The target is 7,8-dihydroneopterin aldolase.

Target sequence: MGIIKLKNIRTFSYHGCLVEESKIGSNYKVDLEIKTDLRKSSLSDNLCDTVDYVLLNQIVVEEMAVRSQLLEHVAYRIIKRIFAESASVTRIIVAVSKLNPPIGGDVEAVTIEIEEYRN

Starting binder sequence: NLSDEYLAGLSFEEQIRRIIDSFIHFKRNIVAAAPIMTPEQRKQAFQDLIDFHVEQLDKAFERAAQ

Co-folded model of the target and the binder:
């Protein structure tokens, strides 16, 4: 088994419950970790034997572009798409961070992190 | 919070202060995001910032005229 990580996927997105958040947007960071068997691709050197991290990045960017009220909702959409589109993935950890959130004070980020296993 | 019912419960001066604080906050977010934006995206983000806060200011002045 092995792990693929994508760190610091940056988007400008419109998630949140506040009207100003949905109209103006916020700066986001997404960190993604997936568990998959890397031994086959390690031996074959074939792209078809691995999980395409370009596809993983594309899924994150596309789901972050669809507004949600709750960060856990978009995090769960990302997880569901990765499981559906990458059959070999057995575990996903996704962390969605809203940077400089409008919650008062000097808060660097609010992060929602979800871990899911296939079935 | 810039909802209509929340702002309407505040004095005019407090409404203006909240609107300006919000403008500054979201302007900082757009500036921080600028490196990952195209020129078109930056223009649209600043336009959305301006349009929203001008609308809020218009409402505050309208309330004060009542």
């Amino acid at each position: 088994m092995g792990i693929i990580k994508l760190k610091n996927i940056r988007t400008f997105s419109y998630h949140g419950c506040l009207v100003e958040e949905s109209k103006i947007g916020s700066n986001y960071k997404v960190d993604l970790e997936i568990k998959t068997d890397l031994r086959k691709s390690s031996l074959s050197d074939n792209l078809c034997d691995t999980v395409d991290y370009v596809l993983l990045n594309q899924i994150v960017v596309e789901e972050m572009a669809v507004r949600s009220q709750l960060l856990e909702h978009v995090a769960y959409r990302i997880i569901k798409r990765i499981f559906a589109e990458s059959a070999s993935v057995t575990r996903i950890i996704v962390a969605v961070s809203k940077l400089n959130p409008p919650i008062g004070g000097d808060v660097e980020a609010v992060t929602i992190e979800i871990e899911e296993y296939r079935n | 919070n810039l909802s209509d019912e929340y702002l309407a419960g505040l004095s005019f001066e407090e409404q203006i202060r909240r609107i300006i604080d919000s403008f500054i906050h979201f302007k900082r977010n757009i500036v921080a995001a600028a490196p990952i934006m195209t020129p078109e995206q930056r223009k649209q983000a600043f336009q959305d910032l301006i349009d929203f806060h001008v609308e809020q200011l218009d409402k505050a002045f309208e309330r004060a005229a009542q």

All structures and effects described here were computed, not measured by experiment.

For the R28L design, predicted affinity held steady, and the starting binder remained the current lead. Arg28, on the binder's second helix, only grazed the target's Asn100, and leucine made no lasting contact, so there was apparently little to lose.

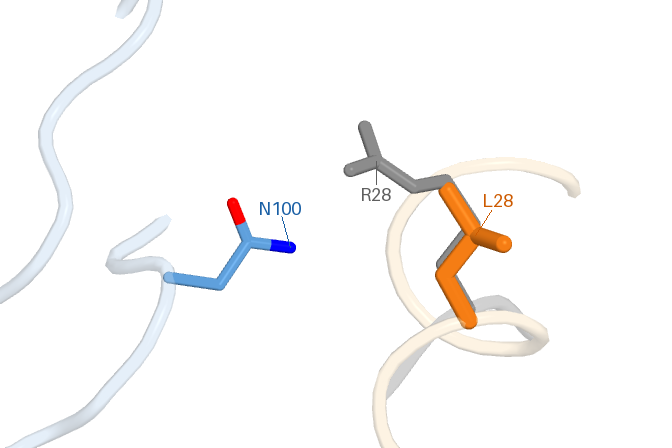
R28L beside the target's Asn100, with the old side chain gray, the new one orange and target residues blue. Dashes in these pictures mark polar contacts in a single prediction; the text goes by what most predictions agree on, which may be fewer bonds.

It seemed from the modelling that F26R/H53V bound less strongly than the current lead. The binder's Phe26 had rested against the target's Glu20, Glu21, Ile24 and Pro102, while its His53 only brushed Ile24. The new design could not be placed reliably, so the loss of the aromatic ring was only a plausible cause.

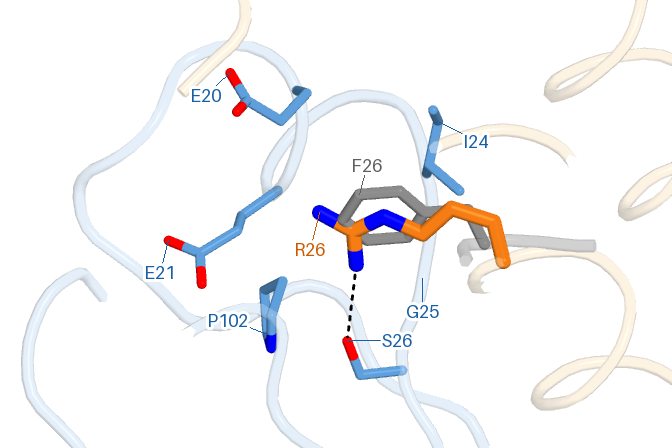
F26R with the target's Glu20, Glu21, Ile24 and Pro102.

When L2A/R28Q/A33L was assessed, it was predicted to bind far less strongly than the current lead. The binder's Leu2 had lain against the target's Glu20, and its Ala33 against Phe12 and Asn27. Again no trustworthy arrangement emerged, and the three effects could not be separated.

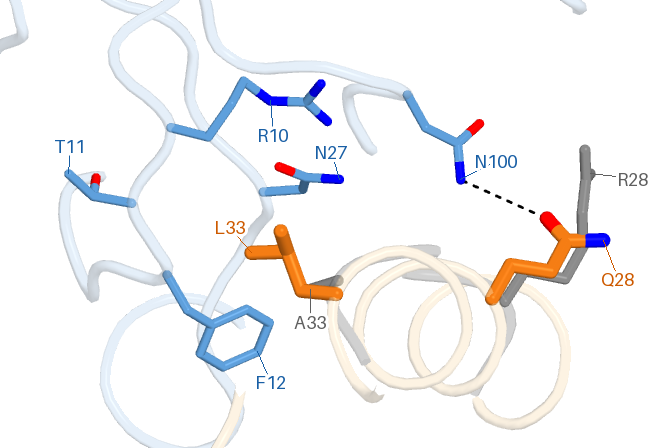
A33L and R28Q with the target's Arg10, Thr11, Phe12, Asn27 and Asn100.

Swapping in D48N gave a stronger predicted binder, which became the current lead. On the binder's third helix, aspartate and asparagine alike only skimmed the target's Tyr14, Lys23 and Ile24. The contacts did not explain the gain, though a neutral amide may be easier than a charge to shield from water.

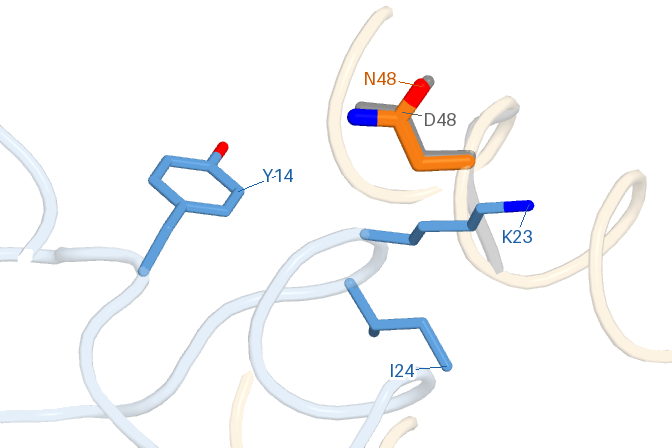
D48N with the target's Tyr14, Lys23 and Ile24.

Relative to the current lead, F26Y/R28E/K43E was predicted to bind about the same and was not kept. The binder's Tyr26 stayed against the target's Glu20 and Ile24, trading Pro102 for Glu21. Its Glu28 just reached Asn100, and position 43 had no regular partner before or after. Another aromatic ring thus appeared acceptable at 26.

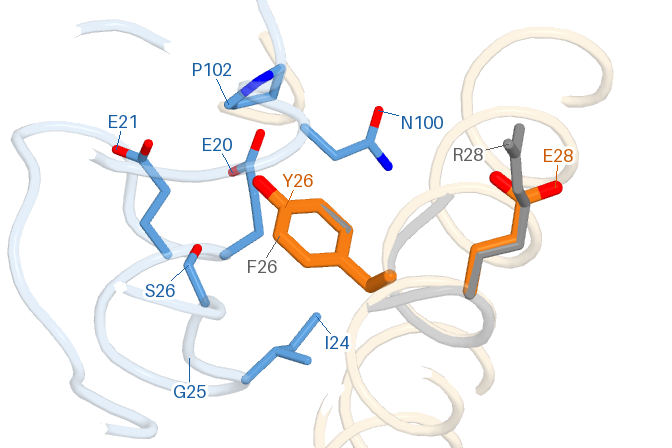
F26Y and R28E with the target's Glu20, Glu21, Ile24, Asn100 and Pro102.

For A33Q/F52Y, predicted affinity declined. The binder's Gln33 left the target's Phe12, lying against Ser26 and hydrogen bonding to the backbone of Gly25 and Asn27. Its Tyr52 kept the target's Val19, Glu20 and Lys23 but lost Ile24. The binder shifted, rearranging its hydrogen bonds around the target's Asn100. The new polar contacts apparently did not repay the lost hydrophobic ones.

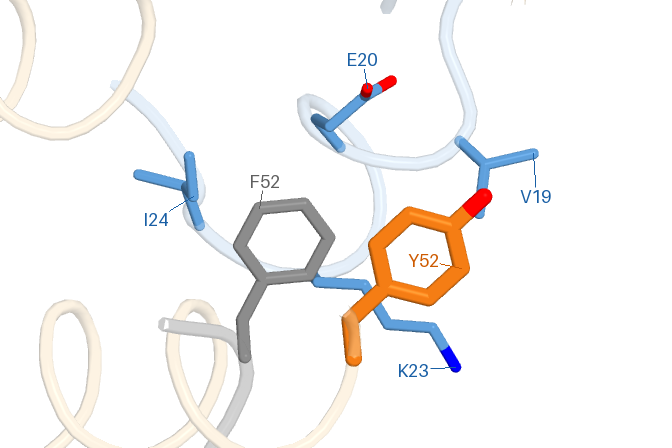
F52Y with the target's Val19, Glu20, Lys23 and Ile24.

The A33L design appeared in the model to bind far less strongly than the current lead. Leucine still met the target's Phe12 and also reached Asn27, but the binder's Ile36 lost the target's Thr11. This lone change suggested that position 33, on the second helix, had little spare room, and it may have accounted for the earlier L2A/R28Q/A33L result.

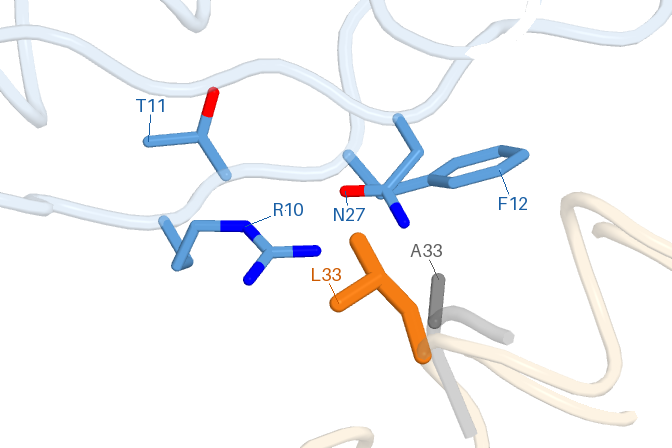
A33L with the target's Arg10, Thr11, Phe12 and Asn27.

On assessment, H25I/N29V/I36Q was expected to bind far less strongly than the current lead. The binder's His25 and Asn29 had both hydrogen bonded to the target's Asn100, and its loop residue Ile36 had covered Arg10 and Thr11. Removing those polar groups and that nonpolar cover together may have been too much, but the modelled placement was too uncertain to tell.

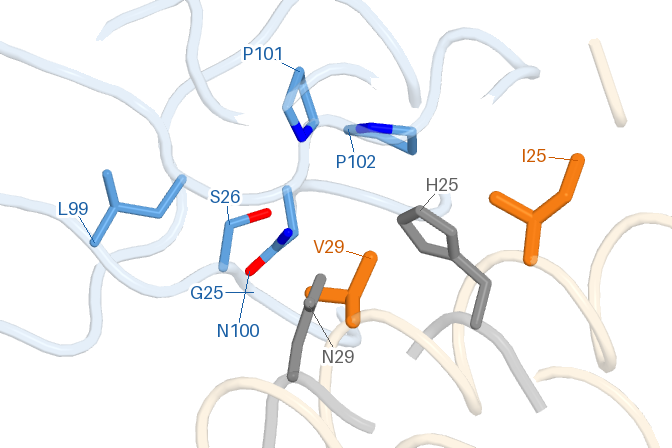
N29V and H25I with the target's Gly25, Ser26 and Leu99 through Pro102.

Swapping in H25Y/F52Y/E55Q left a weaker predicted binder. The binder's Tyr25 kept histidine's contacts and added the target's Pro101, while its Tyr52 added a hydrogen bond to Glu20. However, its Gln55 lost a faint contact with the target's Lys23, and its Asn29 lost the hydrogen bond to Asn100. Both designs with Tyr52 had fallen behind, though neither tested it alone.

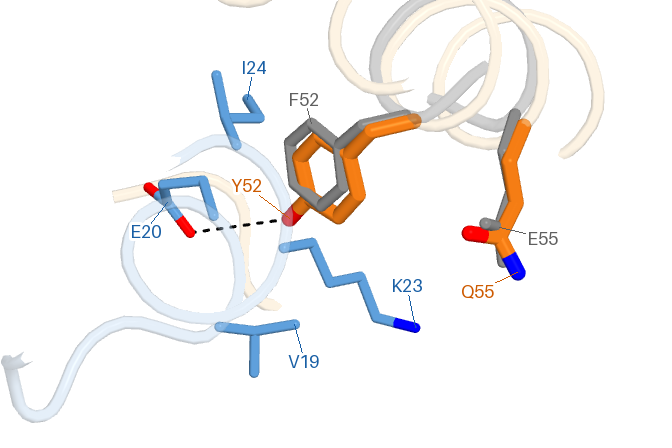
F52Y and E55Q with the target's Val19, Glu20, Lys23 and Ile24.

Relative to the current lead, F26W/P35D was predicted to bind far better, and it took over. The binder's Trp26 spanned the target's Glu20, Ile24 and Pro102 and also reached Glu21. In the binder's loop, Pro35 had had no lasting partner, whereas Asp35 formed a salt bridge with the target's Arg10. The backbone of the binder's Ala32 also hydrogen bonded to Arg10, and its Ala33 regained the target's Asn27. Both the broader ring and the charge pair could have contributed.

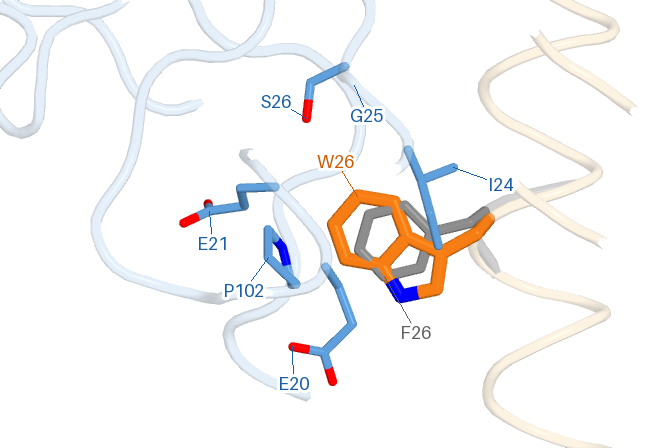
F26W with the target's Glu20, Glu21, Ile24 and Pro102.

For A33D/D35T/F52L, predicted affinity fell sharply. The binder's Asp33 lost the target's Phe12 and Asn27, which its Thr35 only brushed, and both the salt bridge and the backbone hydrogen bond to Arg10 vanished. The binder's smaller Leu52 no longer reached the target's Val19, and its Leu49 lost Ile24. New contacts with the target's Asn100 and Glu20 evidently did not compensate.

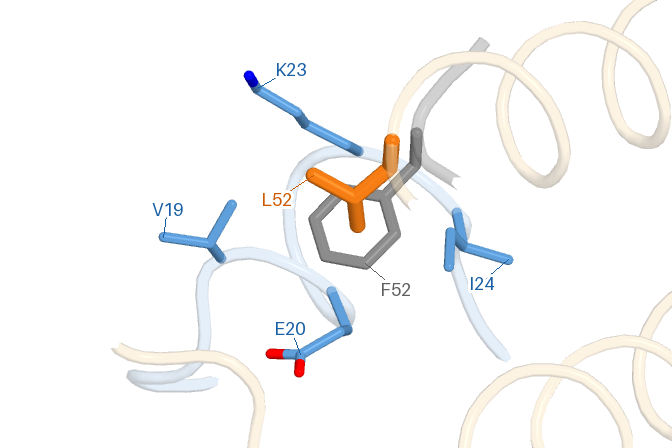
F52L with the target's Val19, Glu20, Lys23 and Ile24.

It seemed from the modelling that S3D/H25F/R28A bound more strongly, and it became the current lead. The binder's Phe25 gave up histidine's hydrogen bond to the backbone of the target's Asn100 but still lay against Asn100 and Pro102. Neither Asp3 nor Ala28 of the binder had a lasting target contact. A nonpolar ring may have suited the proline surface, though no design isolated that change.

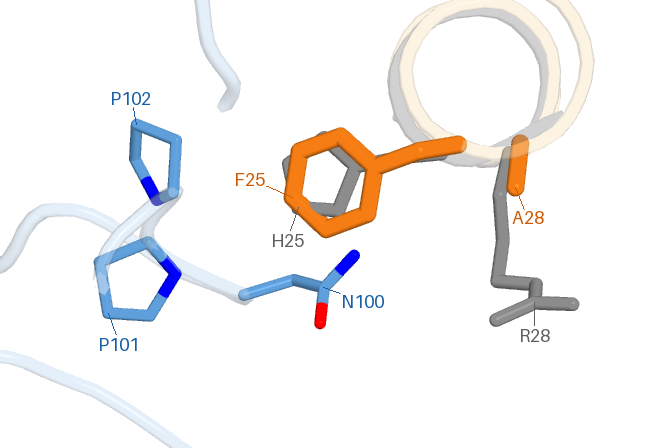
H25F and R28A with the target's Asn100, Pro101 and Pro102.

When M37L/N48H/E55R was assessed, it was predicted to bind far less strongly. In the current lead, the binder's Glu55 formed a salt bridge with the target's Lys23; arginine put a like charge there, a likely source of repulsion. The binder's Leu37 kept the target's Phe12, and its His48 kept the hydrogen bond that Asn48 by then made to the Lys23 backbone. Elsewhere, the binder's Ile30 and Ala32 lost the target's Phe12 and Arg10, respectively.

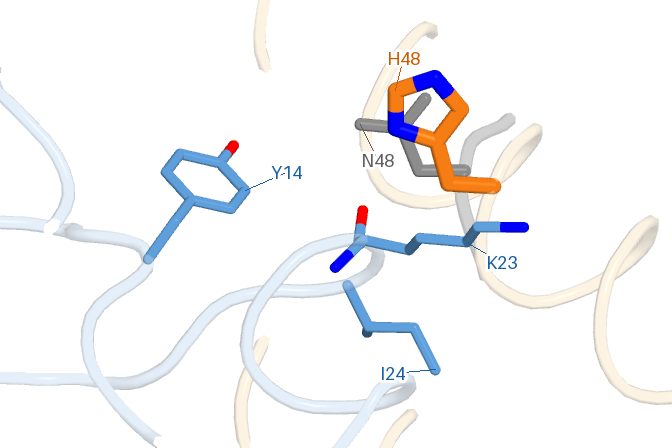
N48H with the target's Tyr14, Lys23 and Ile24.

Swapping in L49K/E55D left a much weaker predicted binder. The binder's Lys49 still touched the target's Ile24 but brought a charge to that hydrophobic side chain, and its Asp55, perhaps too short, lost the salt bridge to Lys23. The binder's Phe25 and Asn29 also lost the target's Asn100, and its Ile30 lost Phe12.

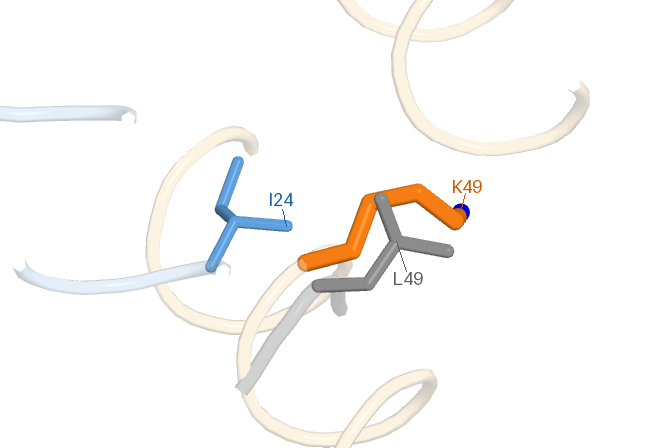
L49K with the target's Ile24.

Relative to the current lead, A33P/D35E was expected to bind far worse. Neither new residue held a target contact, so the salt bridge to the target's Arg10 disappeared although the negative charge remained. The binder's Ile30, Ala32 and Ile36 also lost partners, while its Asn29 gained a backbone hydrogen bond to the target's Asn27. Proline, lacking a backbone NH, may have distorted the helix.

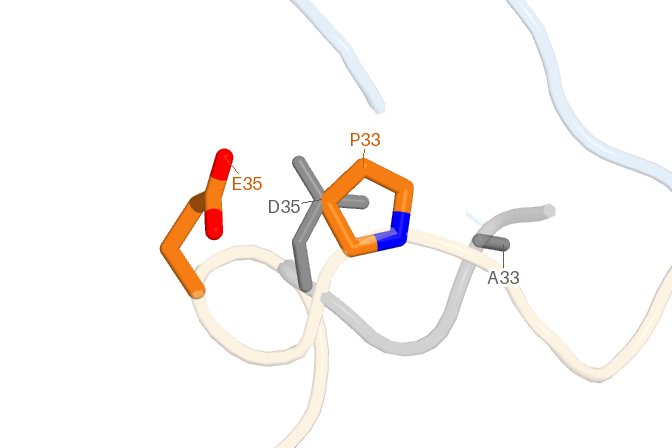
A33P and D35E, with the old binder laid onto the new pose and no target residue near enough to draw.

For I30L/A32S/I36L, predicted affinity dropped steeply. The binder's Leu30 kept the target's Phe12, and its Leu36 kept Arg10 and Thr11 while adding Phe12. However, the binder's Ser32 hydrogen bonded to the target's Asn27 in place of Arg10, and its Asp35 lost the salt bridge. Even conservative changes seemed able to upset the hold on Arg10.

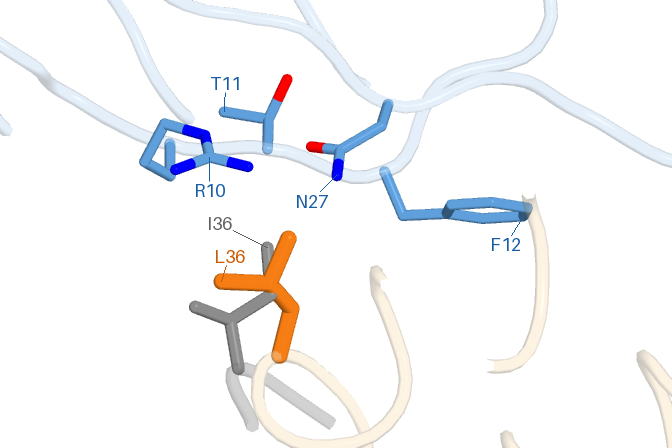
I36L with the target's Arg10, Thr11, Phe12 and Asn27.

The best design overall carried S3D/H25F/F26W/R28A/P35D/D48N. It was predicted to bind far better than the starting binder, with a confidently modelled interface.

Final binder sequence: NLDDEYLAGLSFEEQIRRIIDSFIFWKANIVAAADIMTPEQRKQAFQNLIDFHVEQLDKAFERAAQ

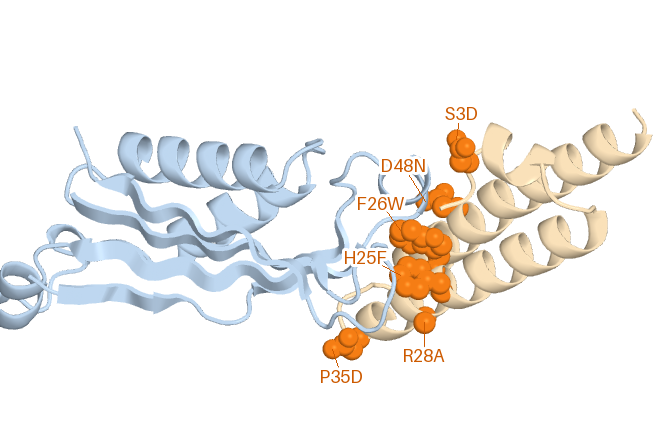
The final complex, with the target pale blue, the binder pale orange and the changed side chains as orange spheres.

The predictions favored a binder that covered three areas of this target. At the target's Asn100 to Pro102 loop, they favored aromatic rings at binder positions 25 and 26, with Trp26 reaching across to Glu20, Glu21 and Ile24, and Asn29 hydrogen bonding to Asn100. Along the target's Val19 to Ile24 helix, they favored hydrophobic Leu49 and Phe52, neutral Asn48, and Glu55 opposite Lys23. On the target's Arg10 to Phe12 strand, they favored nonpolar Ile30, Ile36 and Met37, a small Ala33, and Asp35 with the Ala32 backbone holding Arg10.

The clearest thing to avoid was bulk at binder position 33. Designs with proline or a polar residue there, arginine at 26, lysine at 49, tyrosine or leucine at 52, or any tested replacement for Asp35 or Glu55 were also predicted to bind worse, though each carried other changes too. Position 28 tolerated varied side chains, and extra contacts alone did not ensure better predicted binding.